The helical face of endoribonuclease L-PSP from Halobacteria poses a mixed chemical problem: acidic and basic side chains lie among nonpolar ones, and a binder must cover the surface while compensating the polar groups it takes out of water. Variants of a 124-residue nanobody were compared at this site. All structures and outcomes were computed by structure prediction, and no binding was measured.

Target sequence: MSENITRKERDSSLTSPYSVRNRSLQLVCFDGQVPSKETVADQDVRTQTVKALERVHTVAAEAGVSRQDLMRTTVYLTDMNQLEAVTQAYDEFFEGQRPSRTFVGVEQLPNDATVQIEATGVCK

Starting nanobody sequence: EVQLVESGGGVVQPGGSLRLSCAASGFTFSGLNMYWYRQAAGIERELIASIAIDGFTAYVDSVKGRFTISRDNSENTMYLQMNSLRAEDTGLYYCAAEPVGESYYSGGGGYEYWGQGTLVTVSS

Backbone model:
């Protein structure tokens, strides 16, 4: 009886056009990010969204988590009428390979920001 | 204190090229997320390109494929290579920087620093 597969491959398959490898993955949860106070004061919601996403990218990179290894984001907005603009900026940032996401309307955010983005990712 | 000085603006014909520079001082350059904004007459200042501390870049659709942001940490300088310039690219170009720090991990604050701007005129 083979014991290698039962000692936890990430995926298992009896016969497959692909191979399954056992990998050690760390789950990394990042603080929610808001734009800087200057961005909030001077810039539209599209720019605030991009800056929040870039902050998420920056903290993820310091933990060894690439944009492609972000698994989940939650996007908090104080004005759901802005959802379309936020979604457009978000989609441009990830260029079609986005993490799963949820949009949530909230009453208030730090820095009086319009948007905050919270992320979870994986690294090896 | 962070100081940013732009250079390289000028007058150029449509289809031409310019390379903007942003020299930074007053802190560790490799710890800065850096940005290019532009402001055309009668229009609000717009974020057009960004480069993170790990070299990740992002662009707005209107400049993607024509402009390239880059950084040289050994020279404490960020660049914007602008090719295939159009009349609508005319404007004042600002660099901006955001130090990466503990405020990122708390999900709050931080300051963004700005240069004085360099003028780009595209005219035939």
């Amino acid at each position: 009886m083979s014991e290698n597969i039962t000692r936890k491959e990430r995926d298992s398959s009896l016969t497959s056009p692909y191979s399954v490898r056992n990998r050690s993955l760390q789950l990394v949860c990042f603080d929610g990010q808001v734009p800087s106070k200057e961005t909030v004061a001077d810039q539209d919601v599209r720019t605030q969204t991009v800056k929040a996403l870039e902050r998420v990218h920056t903290v993820a990179a310091e933990a060894g988590v690439s944009r492609q290894d972000l698994m989940r984001t939650t996007v908090y907005l104080t004005d759901m009428n802005q959802l379309e603009a936020v979604t457009q900026a978000y989609d441009e940032f990830f260029e079609g390979q986005r993490p799963s996401r949820t949009f949530v309307g909230v009453e208030q955010l730090p820095n009086d920001a319009t948007v905050q983005i919270e992320a979870t990712g994986v690294c090896k | 204190e962070v100081q940013l000085v732009e250079s390289g603006g000028g007058v150029v014909q449509p289809g031409g090229s310019l390379r903007l520079s942003c020299a930074a001082s007053g802190f560790t350059f490799s710890g800065l997320n850096m940005y290019w904004y532009r402001q055309a007459a009668g229009i609000e200042r717009e974020l057009i390109a960004s480069i993170a501390i790990d070299g990740f870049t992002a662009y707005v659709d209107s400049v993607k494929g024509r402009f390239t942001i880059s950084r040289d940490n050994s020279e404490n300088t960020m660049y914007l290579q602008m090719n295939s310039l159009r009349a609508e690219d005319t404007g004042l170009y600002y660099c901006a920087a955001e130090p990466v720090g503990e405020s990122y991990y708390s999900g709050g604050g931080g300051y963004e620093y700005w240069g004085q701007g360099t003028l780009v005129t595209v005219s035939s």

Residues were numbered sequentially along each chain, not by an antibody scheme. Each variant was made from, and compared with, the parent sequence, meaning the best design up to that point.

When tryptophan in place of Ala58 was modeled in the binder's CDR2, the complex was greatly stabilized. Alanine had only grazed target Glu54, whereas the indole lay against target Val50 and Phe93, probably burying nonpolar surface that a methyl group could not reach. The mutation was carried forward.

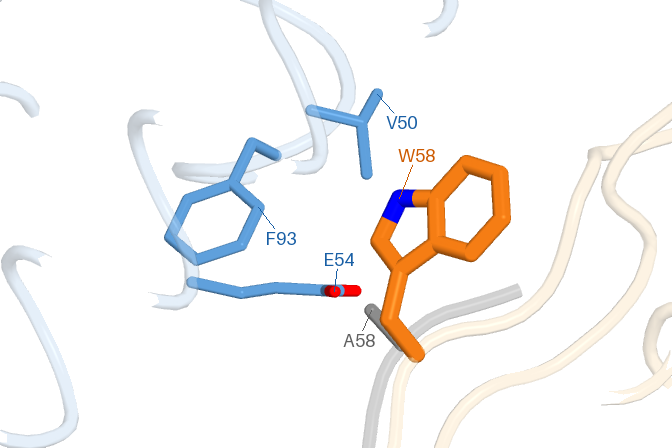
Tryptophan (orange) in place of binder Ala58 (gray), with target Val50, Glu54 and Phe93 in blue. Only one of the repeated predictions is pictured each time, with dashes for its possible hydrogen bonds; the text counts only contacts that most of the models share.

Arginine in place of Phe56 in CDR2, with isoleucine in place of Gly109 in CDR3, seemed to hurt predicted binding severely. The phenyl ring had rested against target His57, Arg67 and Phe93; arginine kept only the histidine packing and brought a positive charge near target Arg67. Isoleucine reached target Lys37 and Asn111, but binder Asp54 lost its hydrogen bond to target His57. Charge repulsion plausibly contributed, although neither mutation was tested alone.

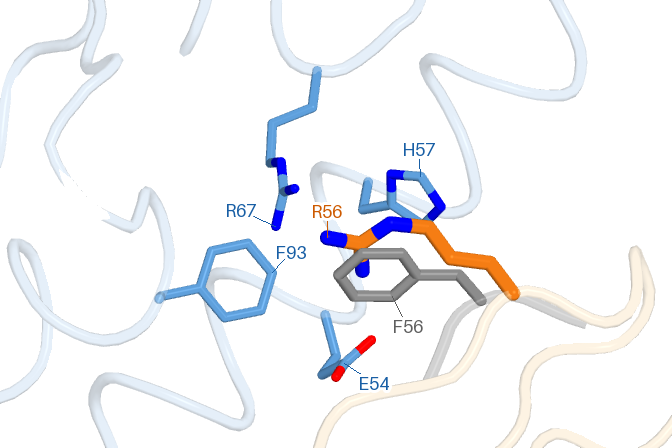
Arginine in place of binder Phe56, with target Glu54, His57, Arg67 and Phe93.

For this binder, histidine in place of Phe56 hindered predicted binding. The imidazole retained all three packing partners and added a hydrogen bond to target Arg67, while binder Tyr111 lost its packing against target Lys37. The new bond apparently did not make up for a smaller, more polar ring.

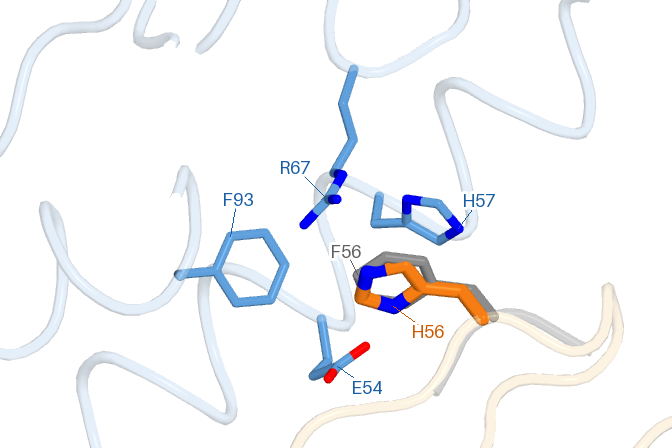
Histidine in place of binder Phe56, with target Glu54, His57, Arg67 and Phe93.

The computed effect of valine in place of Trp58, together with arginine in place of Tyr111 in CDR3, was detrimental. Valine still met target Phe93 but no longer Val50. Arginine formed a salt bridge with target Glu38, replacing the tyrosine's hydrogen bond to target Lys37 and its packing against both residues. Either loss of aromatic surface could have been responsible.

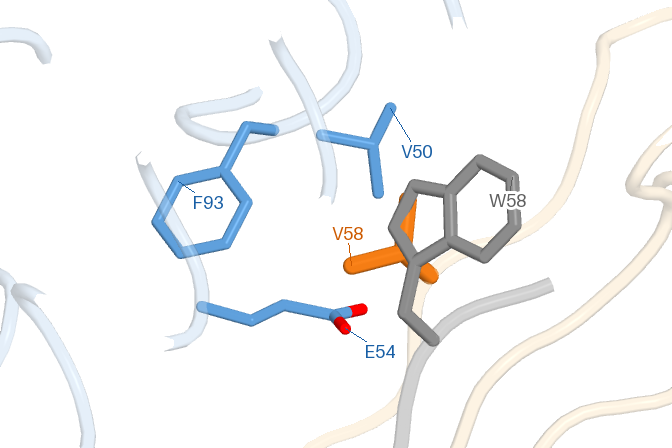
Valine in place of binder Trp58, with target Val50, Glu54 and Phe93.

Glutamine in place of Tyr104 in CDR3 was predicted to weaken binding sharply. Tyrosine had lain across Arg55, Thr58 and Val59 of the target helix. Glutamine instead engaged target loops, hydrogen-bonding to the backbone of Gly32 and Val34, and neighboring CDR3 contacts rearranged. These polar gains seemed a poor exchange for a ring covering the helix.

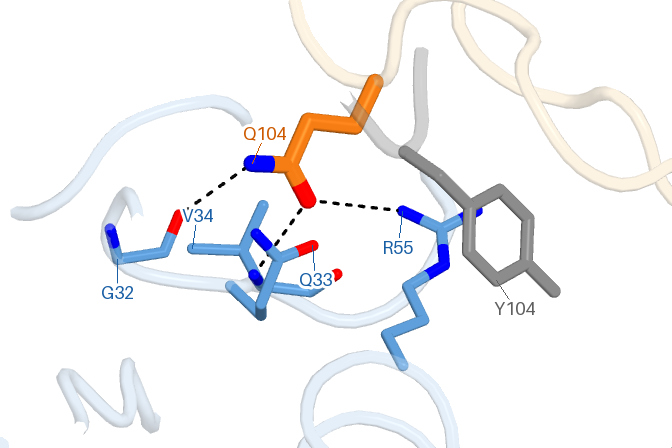
Glutamine in place of binder Tyr104, with the parent overlaid on the new pose beside target Gly32, Gln33, Val34 and Arg55.

Against the parent sequence, the variant with lysine in place of Val100 and arginine in place of Tyr111, both in CDR3, ranked far lower for predicted binding. Lysine traded the valine's contact with target Thr58 for a salt bridge to target Glu62. Arginine found no lasting partner, and the backbone bond between binder Gly110 and target Lys37 disappeared. The added ion pair apparently could not offset the combined losses.

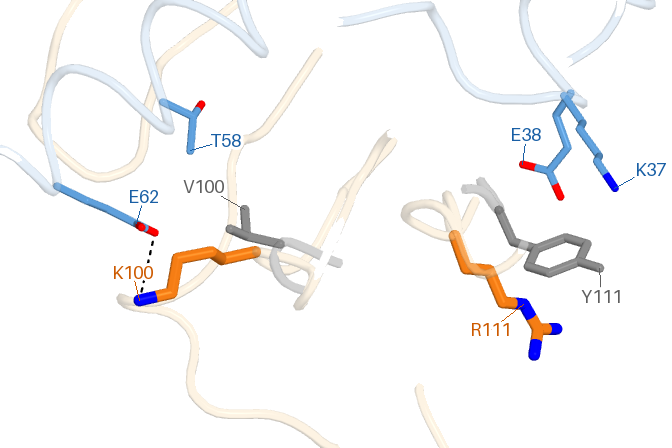
Lysine and arginine in place of binder Val100 and Tyr111, with target Lys37, Glu38, Thr58 and Glu62.

When proline in place of Val100 was modeled, the complex was strongly destabilized. Proline only brushed target Thr58. Binder Asn33 and Tyr35 gained hydrogen bonds to target Glu54, but CDR2 lost contacts with target His57 and Phe93, suggesting that proline's constrained backbone altered how the whole binder sat.

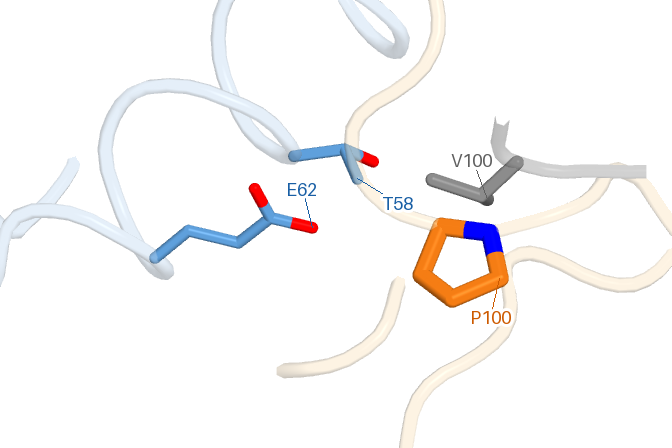
Proline in place of binder Val100, with target Thr58 and Glu62.

Tyrosine in place of Glu112 in CDR3 seemed to hurt modeled binding greatly. Glutamate had formed a salt bridge with target Lys51, hydrogen bonds to target Ser36 and Thr39, and a backbone bond to target Glu38. Tyrosine leaned against Glu38 and Lys51 of the target and hydrogen-bonded to the latter, but a neutral phenol presumably could not replace the carboxylate's network.

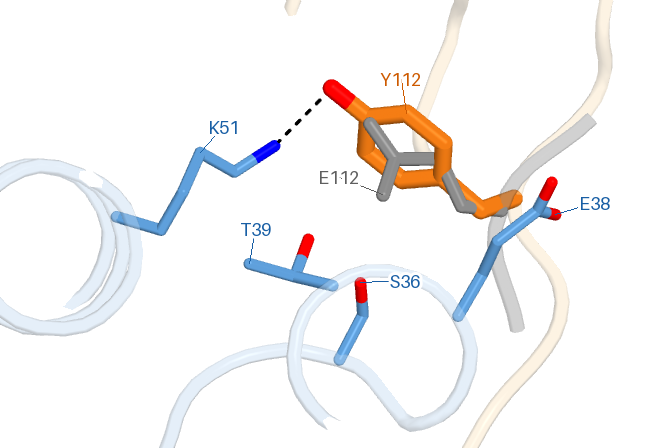
Tyrosine in place of binder Glu112, with target Ser36, Glu38, Thr39 and Lys51.

For this binder, tyrosine in place of Ser106 and phenylalanine in place of Glu112, both in CDR3, severely hindered predicted binding. Serine had made only marginal contact with target Asp31, while phenylalanine lacked the glutamate's charge and hydrogen-bonding atoms. The variant could not be placed reliably on the target, so no new contacts could explain the result.

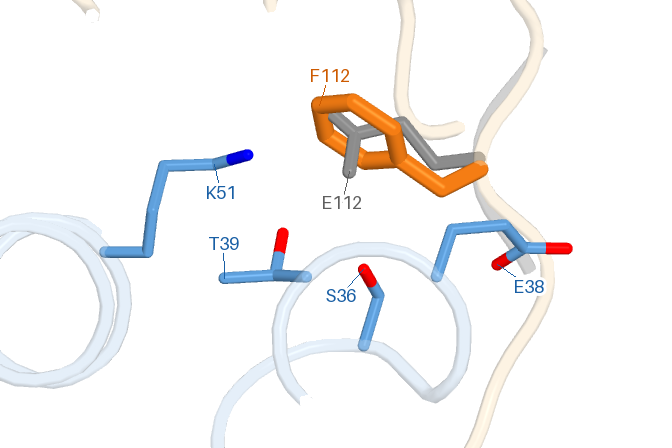
Phenylalanine in place of binder Glu112, overlaid on the parent's pose beside target Ser36, Glu38, Thr39 and Lys51.

The predicted effect of arginine in place of Ser106, combined with tyrosine in place of Gly108, was favorable. The glycine's backbone bond to target Arg55 gave way to tyrosine packing against target Pro110, while arginine merely skirted target Asp31 and Gly32. Binder Gly107 and Gly109 gained backbone hydrogen bonds to target Val34 and Asn111, respectively. Aromatic rings often pair well with proline, but the benefit could not be assigned to either mutation. Both joined Trp58 in the parent sequence.

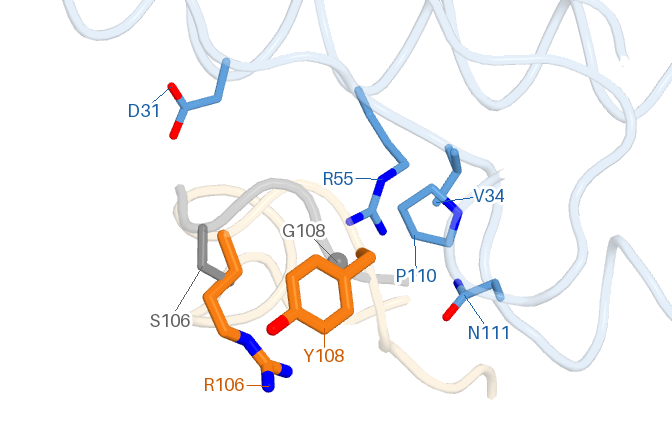
Arginine and tyrosine in place of binder Ser106 and Gly108, with target Asp31, Val34, Arg55, Pro110 and Asn111.

Asparagine in place of binder Trp58 was computed to weaken binding. The short amide scarcely reached target Val50, Glu54 or Phe93, and binder Glu112 lost its backbone bond to target Glu38. Taken with alanine and valine, this suggested that the patch rewarded a large nonpolar side chain.

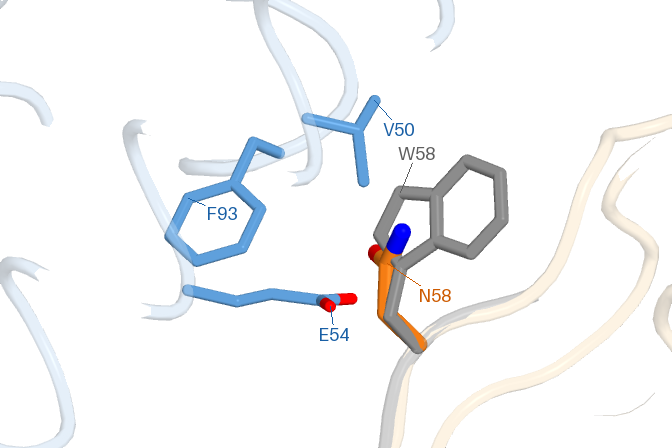
Asparagine in place of binder Trp58, with target Val50, Glu54 and Phe93.

Compared with the parent sequence, the CDR3 variant with lysine in place of Tyr105 and tyrosine in place of Gly107 ranked much lower for predicted binding. Lysine did not maintain the hydrogen bond to target Glu62. The new tyrosine touched target Asp31, but the glycine's backbone pairing with target Val34 was gone. Either mutation might have unsettled the loop.

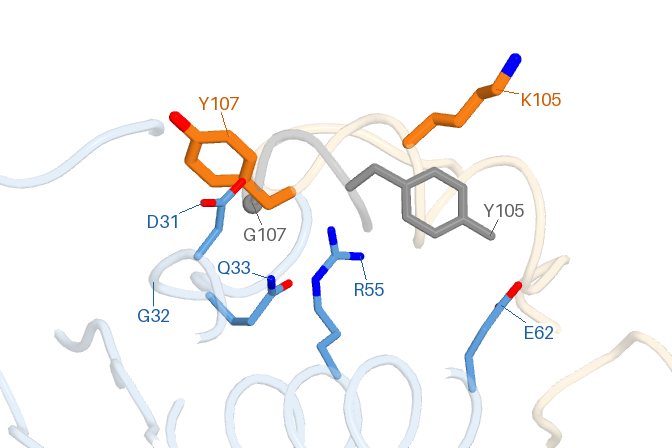
Lysine and tyrosine in place of binder Tyr105 and Gly107, with target Asp31, Gly32, Gln33, Arg55 and Glu62.

When serine in place of Asp54 was modeled in CDR2, the complex was greatly destabilized. Aspartate had both rested against and hydrogen-bonded to target His57. Serine, shorter and uncharged, might have failed to hold that ring, but the variant's position was too uncertain to confirm this.

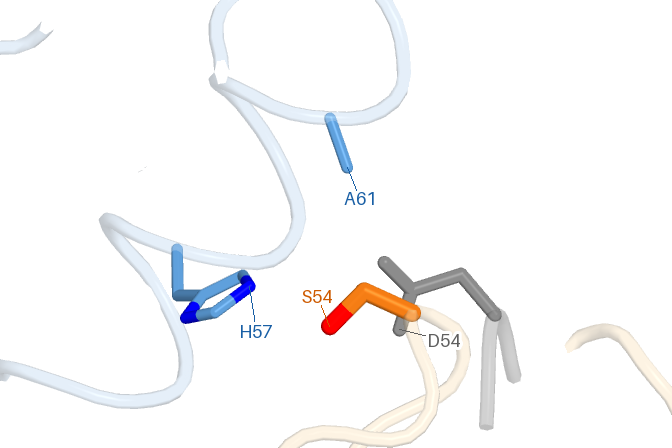
Serine in place of binder Asp54, with target His57 and Ala61.

Tryptophan in place of binder Glu112 seemed to do great harm to predicted binding. No dependable arrangement of the complex emerged. Losing the carboxylate that had joined target Thr39 and Lys51 was a likely cause, with added bulk another possibility.

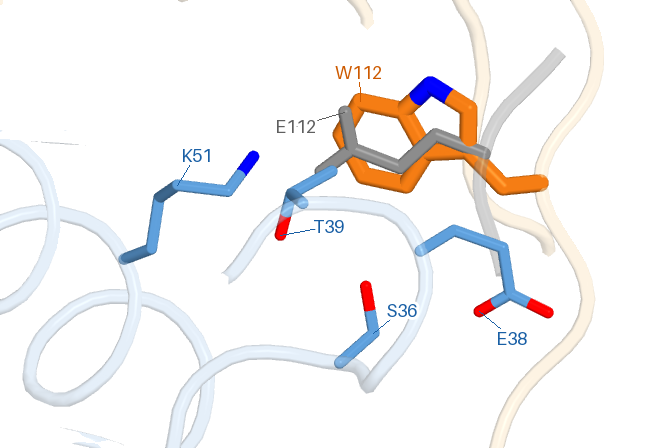
Tryptophan in place of binder Glu112, with target Ser36, Glu38, Thr39 and Lys51.

For this binder, alanine in place of Glu112 strongly hindered computed binding. Alanine made only glancing contact with target Ser36 and Glu38, and a new salt bridge from binder Glu98 to target Lys51 did not compensate. Because small and large replacements alike fared poorly, the missing carboxylate was a better explanation than crowding.

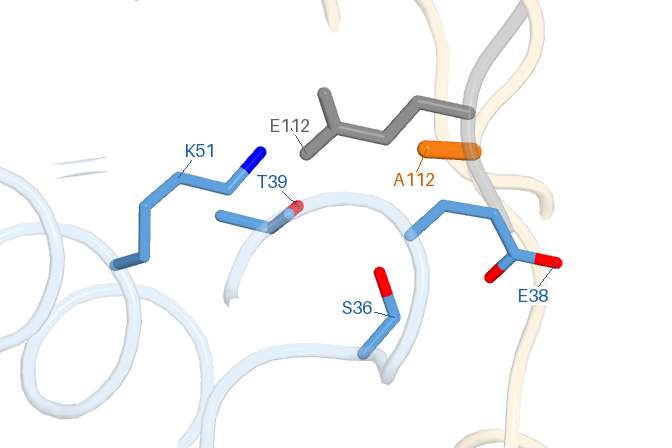
Alanine in place of binder Glu112, with target Ser36, Glu38, Thr39 and Lys51.

The modeled effect of glycine in place of Ser103 and asparagine in place of Tyr104, both in CDR3, was highly detrimental. Asparagine took over the serine's backbone bond to target Arg55, but not the tyrosine's packing along the helix, and binder Gly107 and Gly109 lost their backbone bonds to the target. This agreed with the glutamine variant, although added flexibility from glycine could also have contributed.

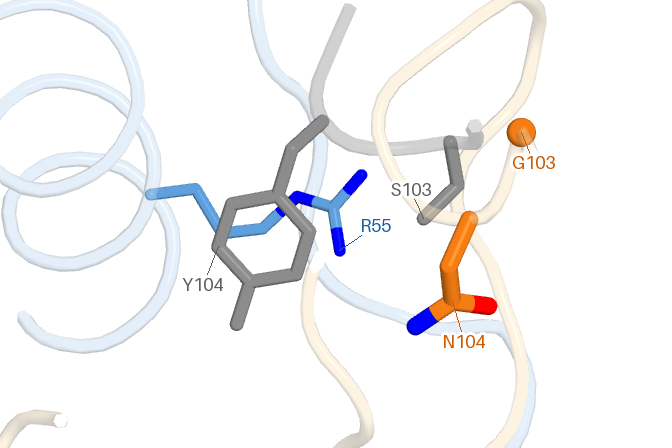
Glycine and asparagine in place of binder Ser103 and Tyr104, with the parent overlaid on the new pose beside target Arg55.

The best design overall carried tryptophan in place of Ala58, arginine in place of Ser106 and tyrosine in place of Gly108, and ranked far above the start for predicted binding.

Final nanobody sequence: EVQLVESGGGVVQPGGSLRLSCAASGFTFSGLNMYWYRQAAGIERELIASIAIDGFTWYVDSVKGRFTISRDNSENTMYLQMNSLRAEDTGLYYCAAEPVGESYYRGYGGYEYWGQGTLVTVSS

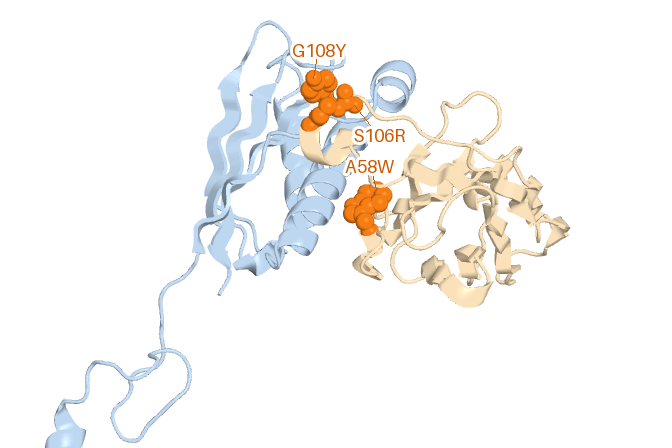
The final complex, with the target pale blue, the binder pale orange and the side chains that differ from the start as orange spheres.

The predictions favored aromatic coverage of the target's nonpolar surfaces, alongside well-placed acidic groups. In CDR2, this meant Trp58 spanning target Val50 and Phe93, Phe56 against target His57, Arg67 and Phe93, and Asp54 bonded to target His57. In CDR3, it meant Val100 and Tyr104 against the helix around target Thr58, and the Glu112 carboxylate at target Thr39 and Lys51. Binder Arg106 and Tyr108 were favored as a pair, with the neighboring glycines bonding through their backbones. The predictions disfavored smaller polar replacements at binder positions 56, 58 and 104, serine at 54, proline at 100, every tested replacement of Glu112 and, less certainly, positive charge beside target Arg67. New hydrogen bonds or salt bridges generally did not repay the loss of established packing on the target's helices.